# Minibinder design against a xylose isomerase-like TIM barrel protein

The target is a xylose isomerase-like TIM barrel domain-containing protein.

Target sequence: MFKYSVSNWIYGDEKLEDTMKRLSKFGFDGVELMGEPDFYDPGEVNSLCEKYGLGVLSIAGIYTKGRDLSHPDESERKSAKDYLKKCIDFAVKVKTDVIVVVPTEVGRTKPCEDLSKWLDESKRQFDFAVESLKEVAPYAESKGVFLAIEPINRYETFLINTAEEAMKLCEAVGSPAMKIHLDTFHMNIEEKNFYDPFIMVKDLLVNVHIADSNRQAVGYGHTDFRSMVKALKEINYQRALALEPLPPVPNPYLAVKLGLYRELWDEYAKVSIERLKKLEEEV

Starting binder: MFENAPPEARAAGEEQVALAAEIARGEGDPNAKFARYLDLLERFQRVAPDDLKSLKYLADIGVYALDMATDPAVRERGKELLDAVDRHVEDRRR

All structures here are computed, and each effect reflects a score given to the modelled interface rather than a measurement.

## The binder's two ends

Q: Binder Met1, at the N-terminus, only grazes target Asp13. What does M1H do?

A: The predicted effect is negative, so the starting design remains the reference. His1 hydrogen-bonds to Asp13 and packs against it, and binder Tyr57 gains contact with target Lys257. However, binder Lys56 loses its packing on target Glu36 and Phe39, and binder Tyr64 loses its packing on Lys257. These losses may outweigh the new bond.

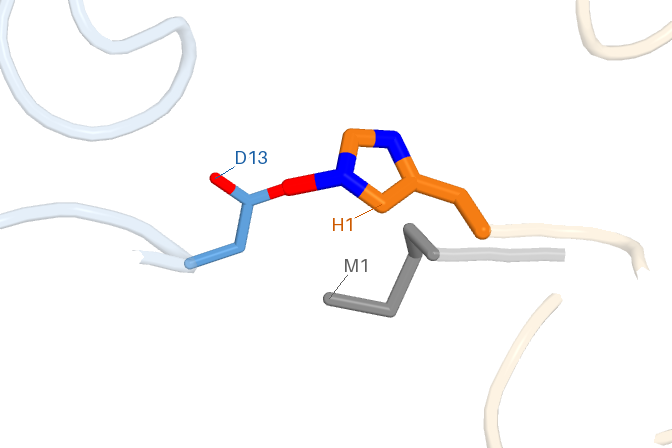
M1H beside target Asp13, with the old side chain in gray, the new one in orange and target residues in blue. Throughout, dashed lines are the polar contacts of just the one model drawn; only those that persist from model to model count as bonds in the text.

Q: Binder Glu90, in helix 4, packs against target Arg67 and forms a salt bridge with it. How does E90F fare?

A: It is far inferior by the score and is discarded. The model can no longer place the binder reliably. Phenylalanine cannot pair with arginine as a carboxylate does, so the lost salt bridge is a plausible cause, as is the added bulk.

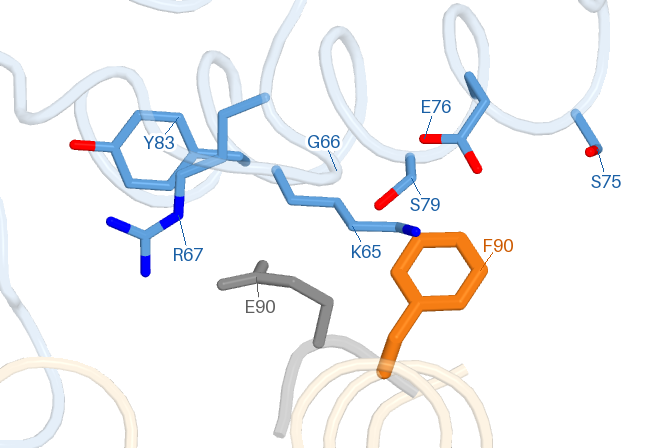
E90F with target Arg67 and nearby residues, including Lys65, Glu76 and Tyr83.

## Around target Asn251 and Leu254

Q: Binder Ala24, in helix 1, rests against target Leu254. What follows from A24R?

A: The predicted effect is strongly negative, and alanine stays. No dependable binding arrangement emerges, so there are no new contacts to interpret. A long, charged side chain probably fits poorly where a methyl group meets a hydrophobic surface.

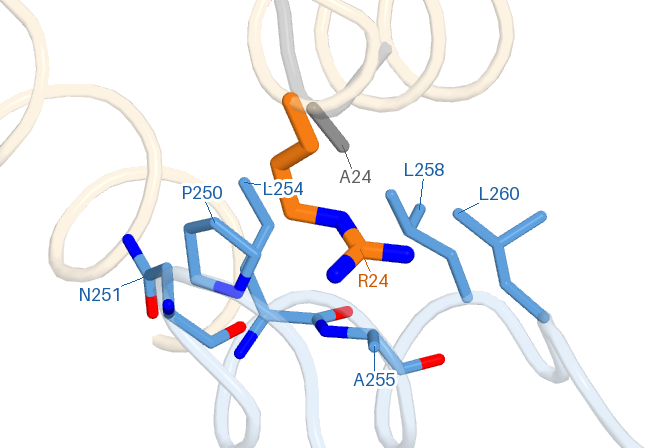
A24R laid onto the earlier design's pose, with target Pro250, Asn251, Leu254, Ala255, Leu258 and Leu260.

Q: Binder Met68, in helix 3, packs on target Asn251. What happens with M68D?

A: This variant is superior by the score and becomes the reference. Asp68 hydrogen-bonds to Asn251, while binder Tyr57 gains packing on target Lys257 and binder Ala65 on target Leu254. A short carboxylate is a good acceptor for an asparagine's hydrogen bonds, and likely suits this polar spot better than methionine does.

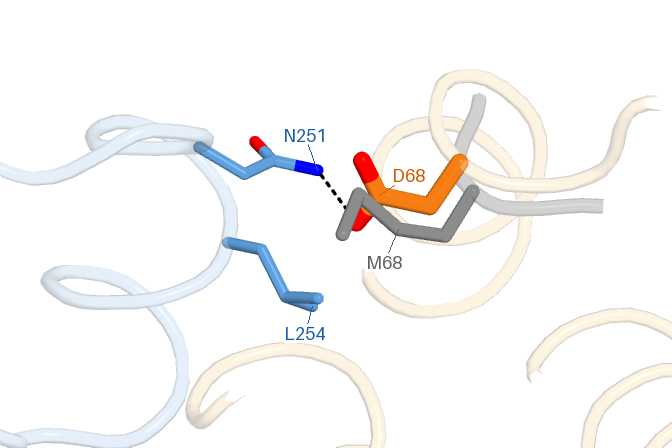
M68D with target Asn251 and Leu254.

## Helices 1 and 4

Q: Binder Val17, in helix 1, brushes target Leu258. In helix 4, Asp83 packs and forms a salt bridge with target Lys65, and Glu90 pairs with target Arg67. What is the effect of V17A+D83S+E90N?

A: The combination is much inferior by the score, leaving the reference as it is. The binder's placement becomes uncertain. Removing two negative charges that face basic residues may be responsible, which would agree with E90F, but the share of each mutation is unknown.

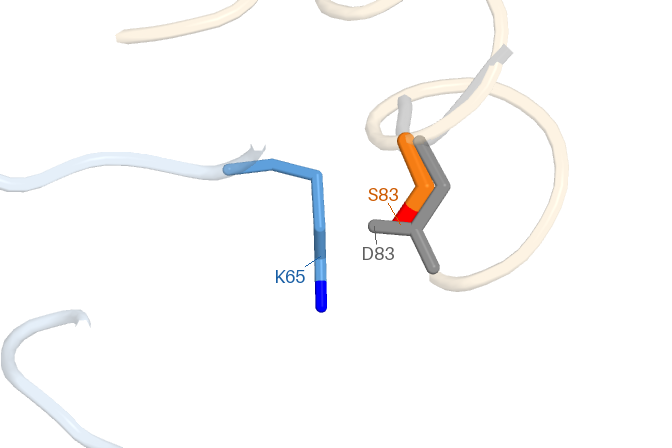
D83S near target Lys65, with the variant laid onto the earlier design's pose.

Q: Binder Arg25, in helix 1, makes only glancing contact with target Leu260. How does R25V compare with the reference?

A: The predicted effect is positive, and Val25 is carried forward. It packs on target Tyr261, and the binder shifts. Binder Ile23 now packs on target Leu254, while binder Ala24 packs on target Ala255 and forms a backbone-to-backbone hydrogen bond with target Asn251. Binder Lys53 leaves target Phe39, and binder Lys56 loses both a hydrogen bond to target Thr64 and an unfavorable closeness to target Arg67. A compact nonpolar residue seems to let helix 1 settle against this hydrophobic patch.

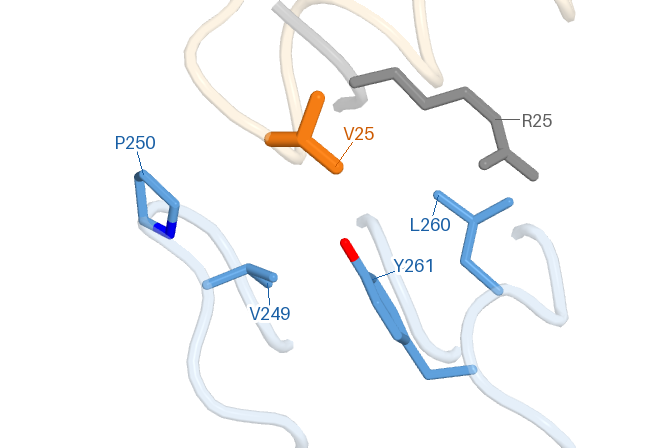
R25V with target Val249, Pro250, Leu260 and Tyr261.

## The target's leucine patch

Q: Binder Ala21, in helix 1, lies against target Leu260. What does A21I bring?

A: The predicted effect is neutral, so the reference keeps alanine. Ile21 packs on the same leucine without finding another partner. There appears to be room for a larger hydrophobic residue here, but little reward for it.

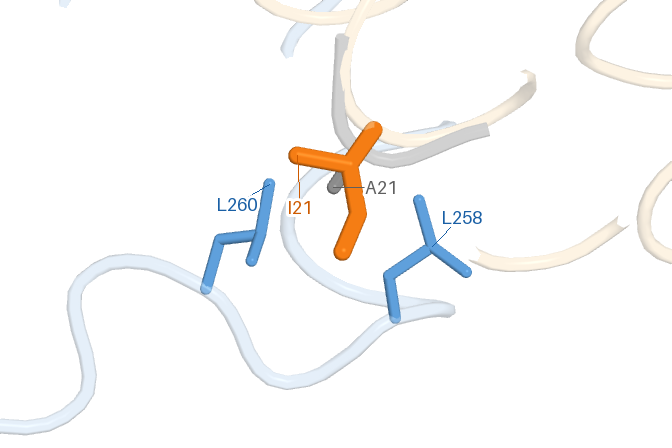
A21I with target Leu258 and Leu260.

Q: In helix 1, binder Ala20 packs on target Leu258 and Ile23 on target Leu254. In helix 3, binder Ile61 packs on target Lys257 and Leu258. How does A20L+I23A+I61L turn out?

A: Its predicted effect is large and negative, and none of the mutations is kept. Leu20 packs on Leu254 instead of Leu258, Ala23 has no lasting target contact, and Leu61 retains the partners of Ile61. Binder Tyr64 also loses its backbone hydrogen bond to target Asn251, and binder Asp68 its packing there. Redistributing bulk may disturb how both helices sit, though no single mutation can be blamed.

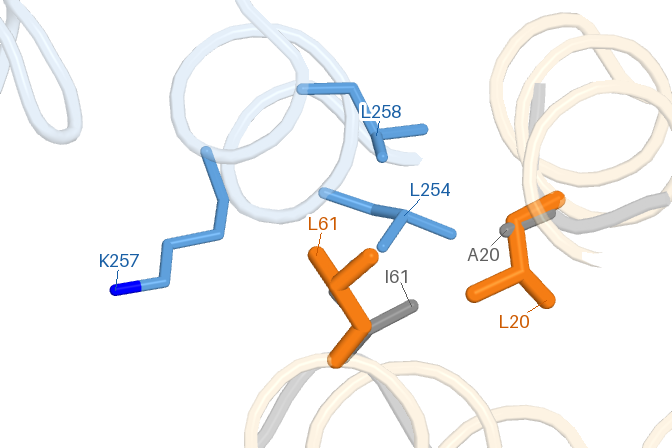
I61L and A20L with target Leu254, Lys257 and Leu258.

Q: Binder Ile61 still packs on target Lys257 and Leu258 in the reference. What does I61A do alone?

A: The score hardly moves, and the mutation is not adopted in this variant. Ala61 just skims target Leu254 and Lys257. Evidently the isoleucine's packing adds little to the prediction, a reminder that a visible contact need not be an important one.

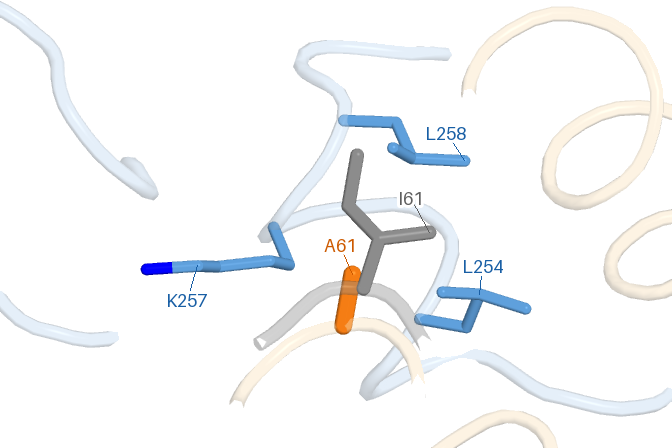
I61A with target Leu254, Lys257 and Leu258.

Q: Binder Ala24 packs on target Leu254 and Ala255 and shares a backbone hydrogen bond with target Asn251. In helix 3, binder Tyr57 packs on target Lys257, and Asp67 lightly touches Asn251. What comes of A24I+Y57L+D67E?

A: The variant is inferior by a wide margin in the score, and the reference stands. The binder shifts, leaving Ile24 in only faint contact with target Leu254 and Leu258. Leu57 packs on target Phe39, and Glu67 remains marginal at Asn251. Binder Ala20 and Ile23 lose their leucine contacts, binder Val25 trades target Tyr261 for Leu260, and binder Glu3 comes near the like charge of target Asp41. Crowding at position 24 would fit both this result and A24R, but the other mutations may contribute.

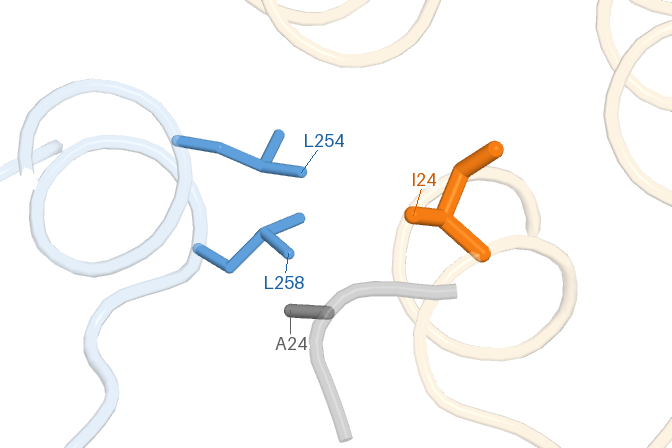
A24I with target Leu254 and Leu258, the old binder laid onto the new pose.

## Target Lys257 and Asp13

Q: Binder Asp60, in helix 3, is only just in contact with target Lys257. What is the result of D60E?

A: The variant is level with the reference by the score, so Asp60 stays. Glu60, longer by one methylene, does form a salt bridge with Lys257. Exposed ion pairs compete with water and restrict flexible side chains, which may explain why this one brings no clear gain.

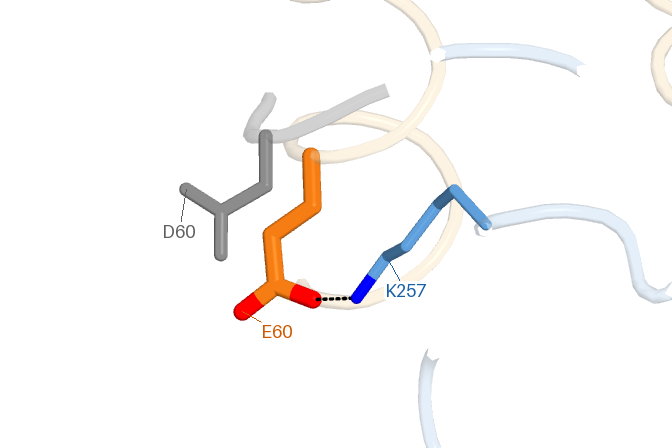
D60E beside target Lys257.

Q: Binder Met1 and Ala69, both in loops, have no consistent target contact in the reference, while Ile61 packs on target Lys257 and Leu258. How does M1R+I61A+A69I perform?

A: The predicted effect is positive, and all three mutations enter the reference. Arg1 forms a salt bridge with target Asp13, and binder Asp60 gains one with Lys257. Ala61 grazes target Leu254, Lys257 and Leu258, while Ile69 makes no steady contact. Since I61A alone is neutral, Arg1 is an appealing explanation: it offers Asp13 a full positive charge, which the histidine tried earlier usually lacks. No variant isolates it, however, so the gain belongs to the combination.

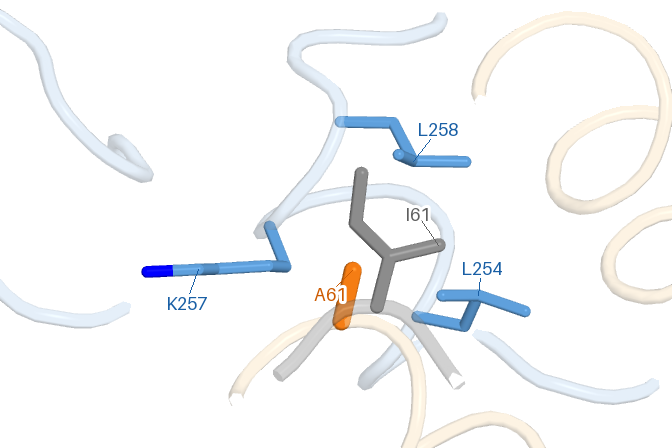
I61A with target Leu254, Lys257 and Leu258.

## Side chains on target Leu254

Q: Binder Ile23, in helix 1, packs on target Leu254. What does I23F change?

A: By the score it is inferior, and isoleucine is retained. Phe23 still packs on Leu254, but binder Asp68 loses its packing on target Asn251. The broad, rigid ring may fit less well and nudge the neighboring contacts apart.

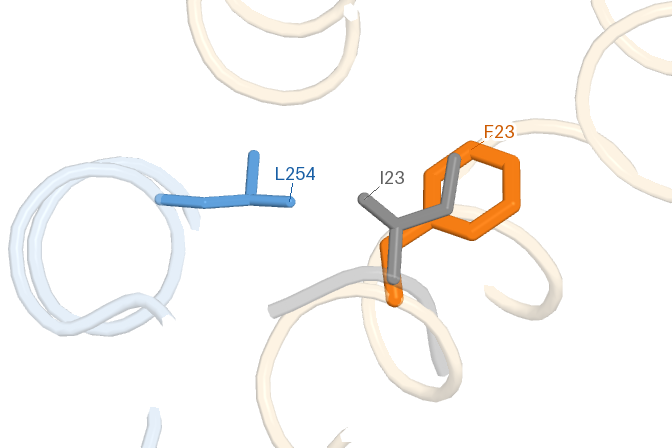
I23F beside target Leu254.

Q: Binder Tyr64, in helix 3, packs on target Tyr253, Leu254 and Lys257 and has a backbone hydrogen bond with target Asn251. What is the effect of Y64F?

A: The prediction is essentially unchanged, and the reference keeps tyrosine. Phe64 preserves all these contacts, suggesting that the ring does the work and the hydroxyl is dispensable.

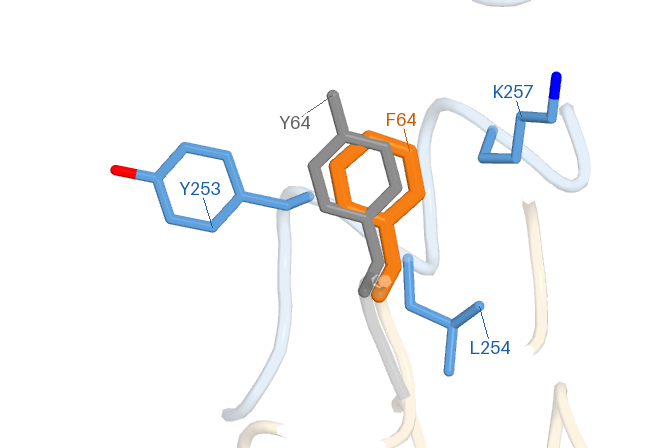
Y64F with target Tyr253, Leu254 and Lys257.

## What the target wants from a binder

The best design carries M1R+R25V+I61A+M68D+A69I. It is far superior to the start by the score, and its interface is predicted with confidence.

Final binder: RFENAPPEARAAGEEQVALAAEIAVGEGDPNAKFARYLDLLERFQRVAPDDLKSLKYLADAGVYALDDITDPAVRERGKELLDAVDRHVEDRRR

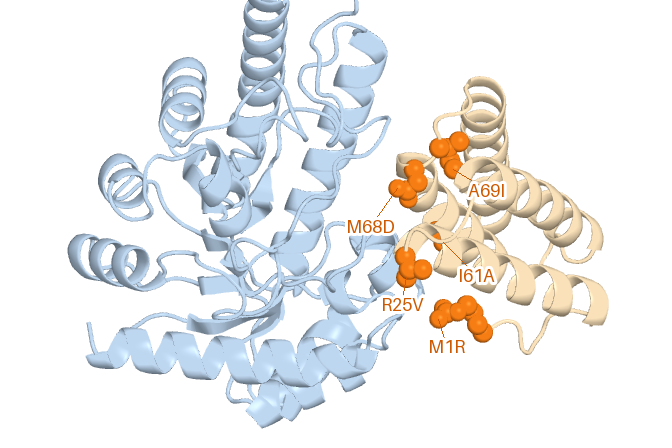
The final complex, with the target in pale blue, the binder in pale orange and side chains that differ from the start as orange spheres.

The predictions favor a close, nonpolar fit of binder helix 1 against target Leu254, Ala255, Leu258, Leu260 and Tyr261. This means alanine at 20 and 24, isoleucine at 23 and valine at 25, with alanine or isoleucine acceptable at 21. The backbone of Ala24 also bonds to target Asn251.

In binder helix 3, the favored arrangement has an aromatic ring at 64 against target Tyr253, Leu254 and Lys257, and aspartate at 68 bonding to Asn251. Tyr57 packs on target Asp13 and Lys257, though it is never tested alone. Position 60 accepts either acidic residue, and 61 can be small. Arginine at binder position 1 pairs with Asp13 as part of a favorable combination.

The predictions argue against bulk at binder position 24, phenylalanine at 23 and histidine at 1. They also caution against removing the charge of binder Glu90: both variants that do so fare very poorly, even though this residue is not among the final design's main contacts.